Our starting design is a nanobody set against a helical face of a DUF465 domain-containing protein from Betaproteobacteria. Every structure and every change in binding here is computed, and none is measured.

Target sequence: MTMSDPYHTQLQARIEALASEHRDLERLIGQLVETPVPDTLRLRRLKKRKLLVKDQLTALQRELAPDVRA

Starting binder: QVQLVESGGGSVQAGGSLRLSCAASGRTDDTYAMAWFRQAPGKERENVAVILIDTGITYYAESVKGRFTISRDNAKNTVYLQMNSLKPEDTAVYYCAASKDVRGREGNPSDYNYWGQGTQVTVSS

Here is the predicted structure of the unmutated complex.
Amino acid sequence: MTMSDPYHTQLQARIEALASEHRDLERLIGQLVETPVPDTLRLRRLKKRKLLVKDQLTALQRELAPDVRA
Amino acid sequence: QVQLVESGGGSVQAGGSLRLSCAASGRTDDTYAMAWFRQAPGKERENVAVILIDTGITYYAESVKGRFTISRDNAKNTVYLQMNSLKPEDTAVYYCAASKDVRGREGNPSDYNYWGQGTQVTVSS
């Protein structure tokens, strides 16, 4: 893959954005679990969003990675 | 239901600044993303900026990077668009929009189900 391939550059940028959001959701979920009386509806929503972000991240990573057996 | 009300539009000379506000009300607790879009006469509606509500992550159209800033007031369910160094090509109706779907990060209008009425921004040379 080359730096001049706009499709791969855009795909890598999307992957980096999703990875960053996933890390931020993990951090936020961790903070909420440490609260003495956590908001269970918000926590459930954030966990669902984290799973959806991870699914998109995995799909894009597969699209970028060559399926080549060396 | 989410209701969105924009304000802050108006006329300015090129190089000037405006700040748009978007107040959200209704069932906002599961909103994933809010965004600003704009539509100039005869053109398709285009994304200007996106903010992810839970994380605060922001995205910008290339044409506005460095000049526009999207931000959120956590206490008021209000999103802002600070527009600096305005150019005549920024003239458009600006819309606030909200999405409850994680695809809203991409800034596609079809992923946004809640829209404000729009506010006119006019930049004269």
């Amino acid at each position: 893959m080359t730096m001049s391939d706009p499709y791969h550059t855009q795909l890598q940028a999307r992957i980096e954005a999703l990875a960053s959001e996933h890390r931020d959701l993990e951090r936020l979920i961790g903070q909420l679990v440490e609260t003495p009386v956590p908001d269970t509806l918000r926590l459930r929503r954030l966990k669902k969003r984290k799973l959806l972000v991870k699914d998109q991240l995995t799909a894009l990573q597969r699209e970028l990675a060559p399926d080549v057996r060396a | 239901q989410v209701q969105l009300v924009e304000s802050g539009g108006g006329s300015v000379q090129a190089g000037g600044s405006l700040r748009l506000s978007c107040a959200a009300s209704g069932r906002t607790d599961d909103t994933y993303a809010m965004a600003w879009f704009r539509q100039a006469p005869g053109k398709e509606r285009e994304n200007v900026a996106v903010i992810l509500i839970d994380t605060g992550i922001t995205y910008y159209a290339e044409s506005v990077k460095g000049r526009f800033t999207i931000s959120r007031d956590n206490a008021k369910n209000t999103v802002y668009l600070q527009m600096n160094s305005l150019k005549p090509e920024d003239t458009a109706v600006y819309y606030c929009a909200a999405s409850k779907d994680v695809r809203g990060r991409e800034g596609n209008p079809s992923d946004y189900n809640y829209w404000g009425q729009g506010t006119q921004v006019t930049v004269s040379s």

Residues are numbered sequentially along each chain, with no antibody numbering scheme. The binder's CDR1 lies along target R45 and R49, making backbone hydrogen bonds through D29, D30 and T31, while Y32 hydrogen-bonds to target E21. In CDR2, D54 forms a salt bridge with target R49, and L52, T55, I57 and Y59 cover the stretch from target A17 to L25. In CDR3, V102 touches the target's own L52, and R105 and E106 pair with target E21 and R14. Every swap is in the binder, and each variant is built on and compared with the current lead, initially this design.

If T31->I and D54->L were made, would binding to the target suffer?

Prediction: Yes, it would suffer. T31 bonds to target R49 through the backbone, and D54 pairs with that arginine's charge while touching target L46. Leucine cannot keep the salt bridge, a plausible cost, but the variant has no reliable placement from which to read new contacts.

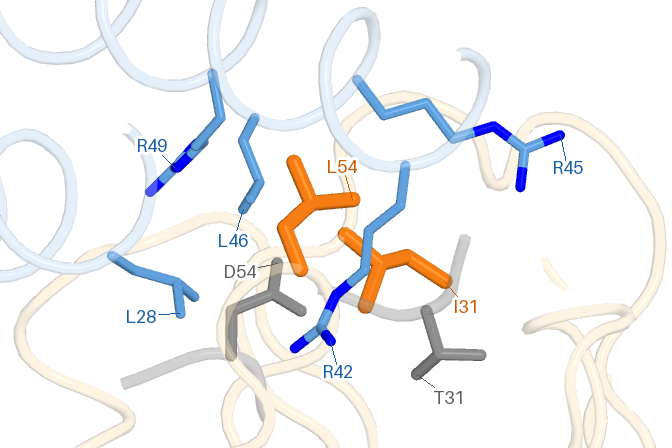
D54->L and T31->I near target R45, L46 and R49, with old side chains gray, new ones orange and target residues blue. Only one of the repeated predictions is pictured each time, with dashes for its possible hydrogen bonds; the text follows the consensus of the predictions, so the two can differ.

Hypothetically, would Y32->Q and I57->L make this binder worse or better?

Prediction: Worse. Both original residues rest against target E21, and Y32 also touches target R49. Glutamine gives up the broad aromatic ring, and leucine branches differently from isoleucine. The variant's position is uncertain, so we cannot tell which matters.

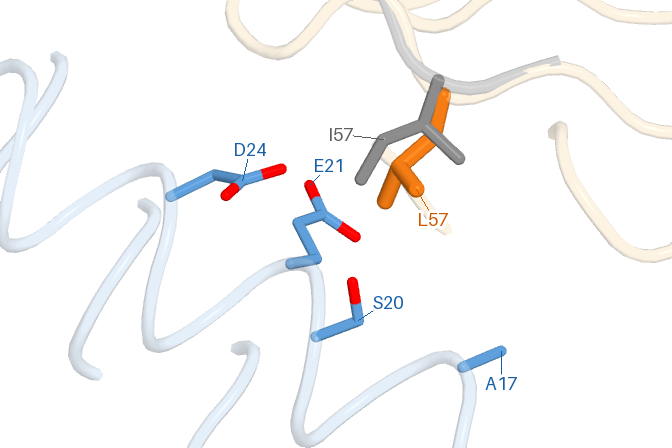
I57->L laid onto the earlier design's pose, beside target A17, S20, E21 and D24.

Do D54->E and V102->Q improve complementarity at the interface?

Prediction: No, binding worsens, and no dependable arrangement emerges. Glutamate keeps the charge that D54 offers target R49 but reaches farther, while glutamine puts a polar group where V102 meets target L52. Either could disturb the fit.

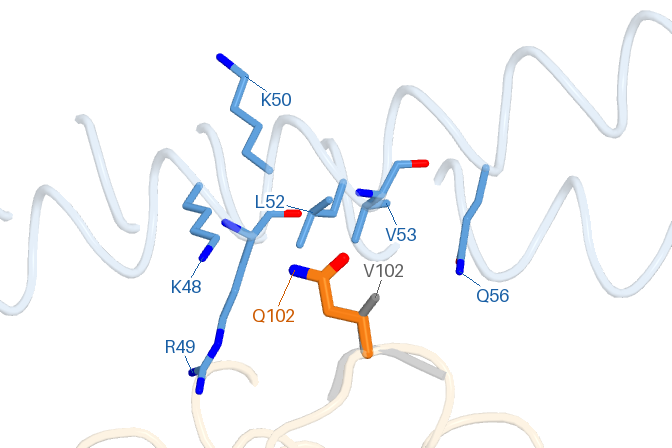
V102->Q laid onto the earlier design's pose, near target R49, L52, V53 and Q56.

Would the binder bind better or worse after D30->Q, T31->E, V102->Y and E106->Q?

Prediction: Worse, apparently. These swaps alter the CDR1 residues beside target R49, enlarge the side chain facing target L52, and remove the charge paired with target R14. Without a trustworthy model of the complex, no swap can be singled out.

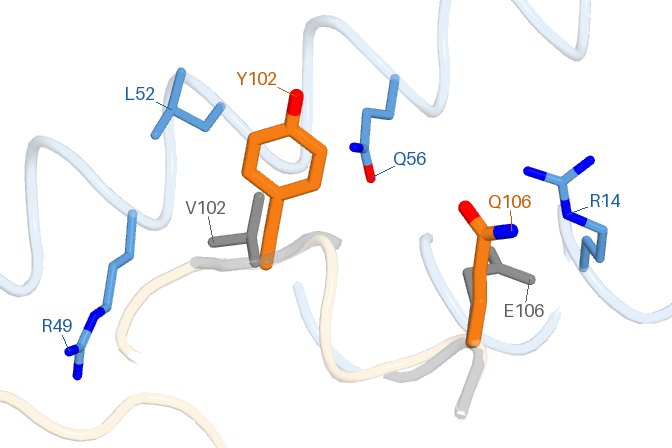
V102->Y and E106->Q laid onto the earlier design's pose, with target R14, R49, L52 and Q56.

Is the variant with Y32->K and E106->I predicted to bind more strongly?

Prediction: No, it appears to bind more weakly. Lysine might pair with target E21, as Y32's hydroxyl does, but it also brings positive charge near target R49. Isoleucine forfeits the salt bridge to target R14. The placement is too doubtful to test either idea.

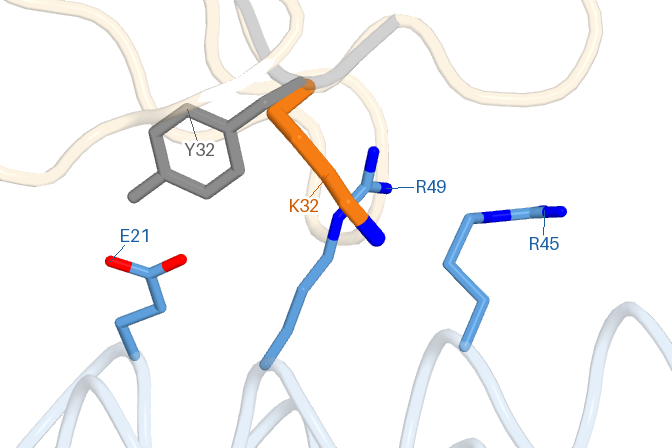
Y32->K laid onto the earlier design's pose, among target E21, R45 and R49.

If T31->I, D54->L, V102->I and R105->L were made, would binding suffer?

Prediction: Yes, and the variant finds no convincing position. R105 loses the groups that bond to target E21 and Q56, and V102 grows slightly beside target L52. But T31->I and D54->L already fare poorly together, so we learn little about the CDR3 swaps.

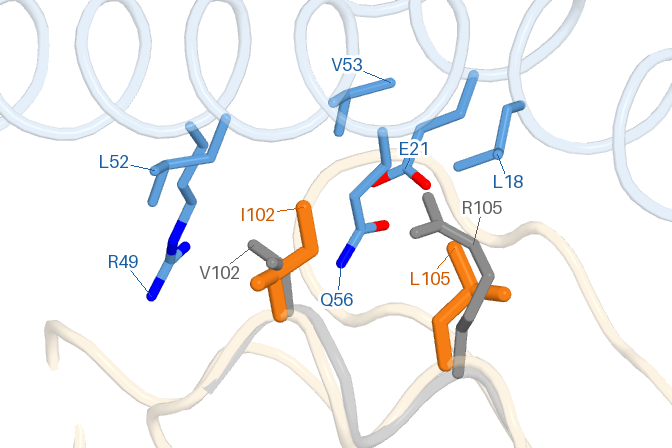
R105->L and V102->I laid onto the earlier design's pose, near target L18, E21, L52 and Q56.

Would R105->F and E106->N leave this binder worse at binding the target, or better?

Prediction: Far better, and this becomes the current lead. F105 gives up the arginine's bonds to target E21 and Q56 and lies against target R14, A17 and L18. N106 replaces the salt bridge to target R14 with a backbone hydrogen bond. In CDR2, T55 gains a hydrogen bond to target E21. Exposed salt bridges compete with water, so covering this partly nonpolar patch may be worth more, though the swaps share the credit.

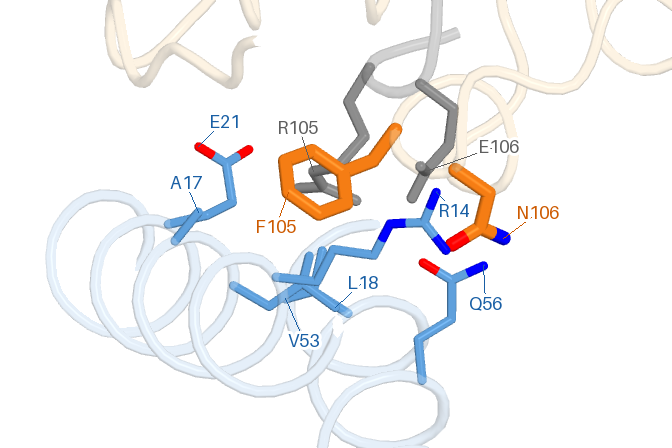
R105->F and E106->N, with target R14, A17, L18, E21 and Q56.

Do I57->R, F105->L, N106->F and N108->S make a better match to the target?

Prediction: Yes, binding improves, and we carry all four forward. I57 touches target A17, S20 and E21, whereas R57 keeps S20 and reaches a salt bridge with target D24. L105 still covers target A17 and L18, and F106 spreads across target R14, L18 and L60. Position 108 has no stable contact before or after. The new charge pair and wider nonpolar cover are both plausible contributors.

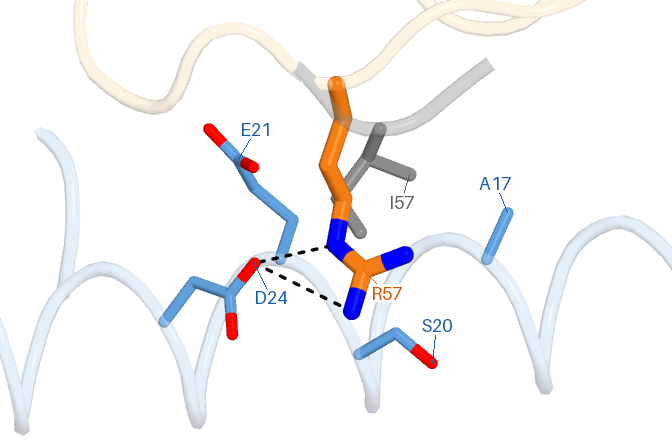
I57->R beside target A17, S20, E21 and D24.

After Y59->M and F106->Y, would the binder bind better or worse?

Prediction: Better, making this the current lead. Y106 keeps the ring's contacts with target R14, L18 and L60, and its hydroxyl adds a hydrogen bond to target Q56. M59 only grazes target A17, where Y59 rests, and R57 gains a hydrogen bond to the backbone of target S20. The added bonds may help, but neither swap is tested alone.

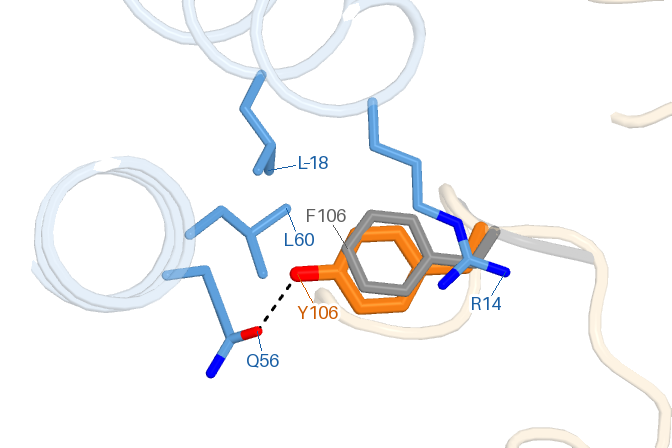
F106->Y among target R14, L18, Q56 and L60.

Is the variant with L52->S and Y106->F expected to bind more strongly?

Prediction: No, it appears comparable, and the current lead stays. F106 loses the bond to target Q56 but keeps the ring contacts. Binder S52 hydrogen-bonds to target E21, which the leucine simply leans on, while Y32 loses its own bond there. Gains and losses may cancel, and the hydroxyl at 106 seems dispensable in this setting.

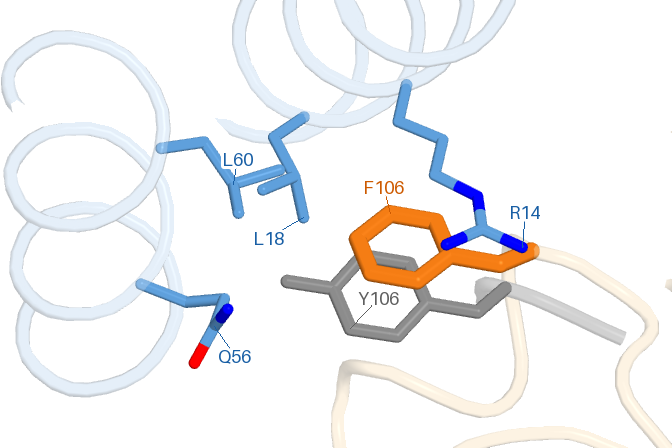
Y106->F, with target R14, L18, Q56 and L60.

If T31->Y and D54->M were made, would binding suffer?

Prediction: Yes. Y31 preserves the backbone bond to target R49. In the current lead, D54 forms salt bridges with target R45 and R49; methionine touches both, and target L46, but offers no charge. Binder R27 also ends up near target R45, positive against positive. Poorer charge matching is a likely explanation.

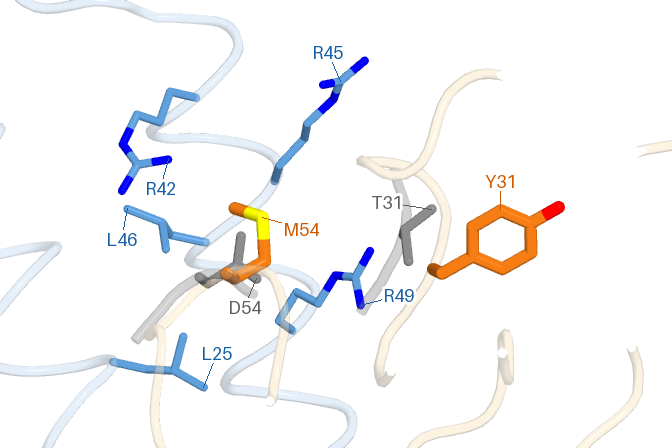
D54->M and T31->Y near target R42, R45, L46 and R49.

Hypothetically, would D54->Y and R103->I make this binder worse or better?

Prediction: Far worse. Y54 lies against target L46 and R49 without the aspartate's salt bridges. Position 103 trades its contact with target Q56 for a backbone hydrogen bond to target R14, and T55 loses hold of target E21. The disturbance seems to spread beyond the swapped sites.

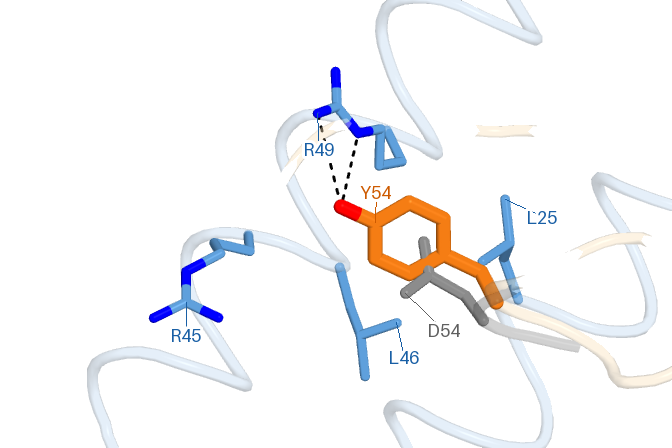
D54->Y beside target L25, R45, L46 and R49.

Do T31->V, Y32->F, T55->D and Y106->E improve complementarity?

Prediction: No, binding worsens greatly, leaving no credible placement. F32 lacks the hydroxyl that bonds to target E21, D55 brings negative charge toward target E21 and D24, and E106 removes the ring from target L18 and L60. Any of these could outweigh the modest change at 31, beside target R49.

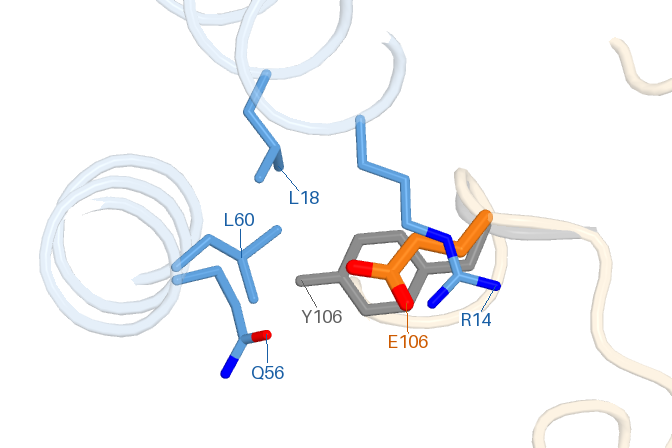
Y106->E laid onto the earlier design's pose, near target R14, L18, Q56 and L60.

Would the binder bind better or worse after L52->Y and Y106->K?

Prediction: Much worse, apparently. Tyrosine adds bulk where binder L52 meets target E21, and lysine replaces the ring at 106 with a positive charge near target R14. Crowding and repulsion are reasonable guesses, since the new contacts cannot be modelled reliably.

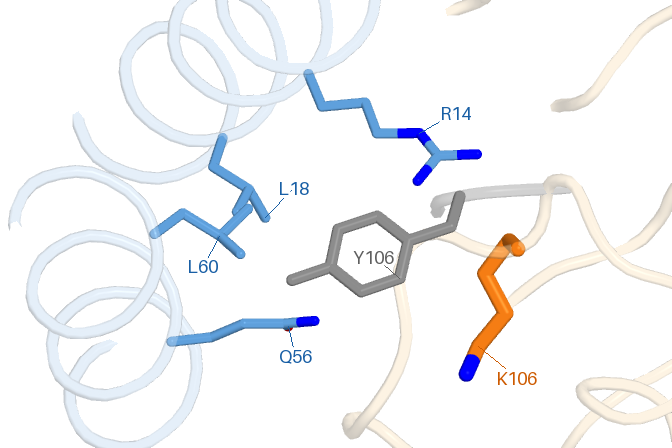
Y106->K, with target R14, L18, Q56 and L60.

Is the variant with D30->S and D54->W predicted to bind more strongly?

Prediction: No, it appears to bind far more weakly. S30 merely brushes target R49, losing D30's backbone bond. W54 spreads over target R42, R45, L46 and R49 but makes no salt bridge. Both swaps withdraw negative charge from an arginine-rich patch, and broader contact does not seem to compensate.

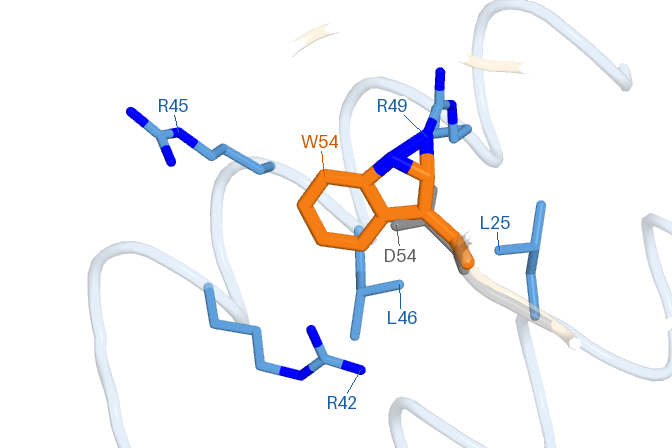
D54->W against target R42, R45, L46 and R49.

If L52->V, R57->W, L105->R and Y106->F were made, would binding suffer?

Prediction: Yes, severely, and the variant's position becomes uncertain. W57 cannot pair with target D24, and R105 returns a charge to the patch at target A17 and L18. Valine shortens the side chain facing target E21. F106, seen earlier in a comparable variant, is a less likely cause.

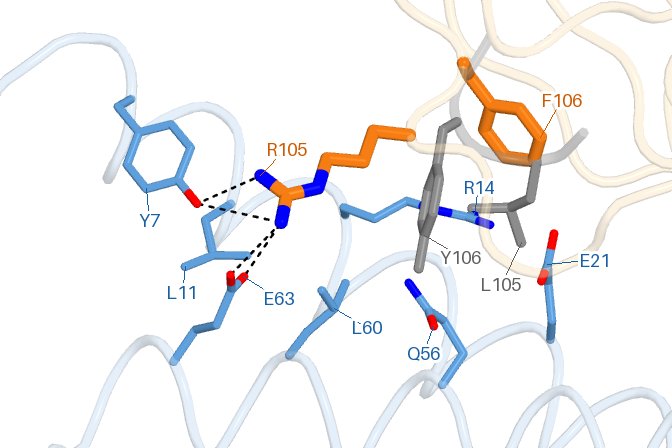
Y106->F and L105->R, with target L11, R14, E21, Q56 and L60.

Would R57->Q and L105->F make this binder worse or better?

Prediction: Far worse, with no well-defined complex. Glutamine cannot keep R57's salt bridge to target D24. Phenylalanine sits well on target A17 and L18 in an earlier lead, but next to N106, and it may fit less easily beside Y106. These possibilities remain unseparated.

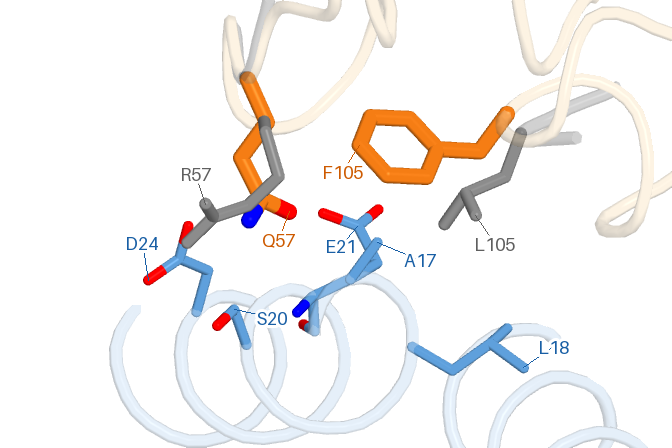
R57->Q and L105->F laid onto the earlier design's pose, near target A17, L18, S20, E21 and D24.

Do L52->F and K100->E improve the fit to the target?

Prediction: No, binding worsens sharply. Binder F52 still touches target E21. K100 only skims target R49, and E100 makes no lasting contact despite its opposite charge. Meanwhile L105 loses target A17 and E21, and R57 loses its bond to the backbone of target S20. The larger ring may displace its neighbours, though the charge reversal could also contribute.

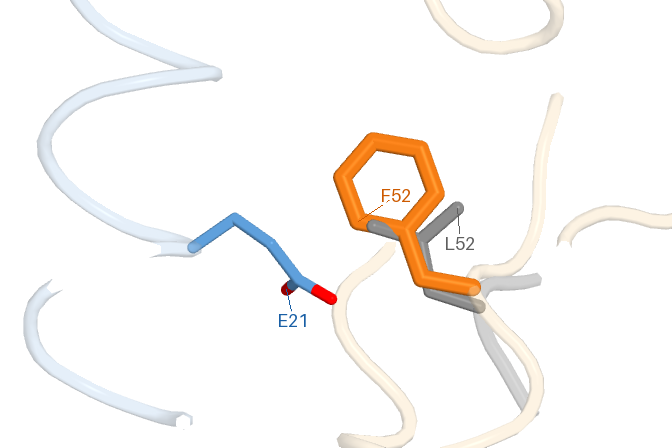
L52->F beside target E21.

The best design overall is the lead reached with Y59->M and F106->Y. It differs from the start by I57->R, Y59->M, R105->L, E106->Y and N108->S, has a confidently modelled interface, and is predicted to bind far better.

Final binder: QVQLVESGGGSVQAGGSLRLSCAASGRTDDTYAMAWFRQAPGKERENVAVILIDTGRTMYAESVKGRFTISRDNAKNTVYLQMNSLKPEDTAVYYCAASKDVRGLYGSPSDYNYWGQGTQVTVSS

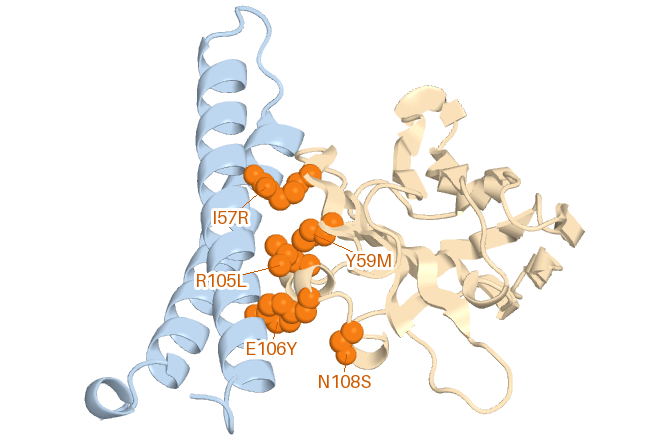
The whole final complex, with the target pale blue, the binder pale orange and side chains that differ from the start as orange spheres.

What, then, does this target want? Since the swaps always come in groups, the preferences are inferences. Over target R14, A17, L18 and L60, the predictions favor leucine at binder 105 beside an aromatic ring at 106, either tyrosine or phenylalanine. At target R45 and R49 they favor aspartate at 54, with backbone bonds from D30 and T31; every variant replacing D54 fares worse, even one with glutamate. Along target S20, E21 and D24, they favor arginine at 57 and the hydroxyl-bearing Y32 and T55. Binder V102 supplies a small nonpolar contact with target L52 and V53.

The predictions argue against charge at 105 or 106, an aromatic ring at binder 52, and trading the salt bridges at 54 or 57 for neutral side chains, however much surface those might cover.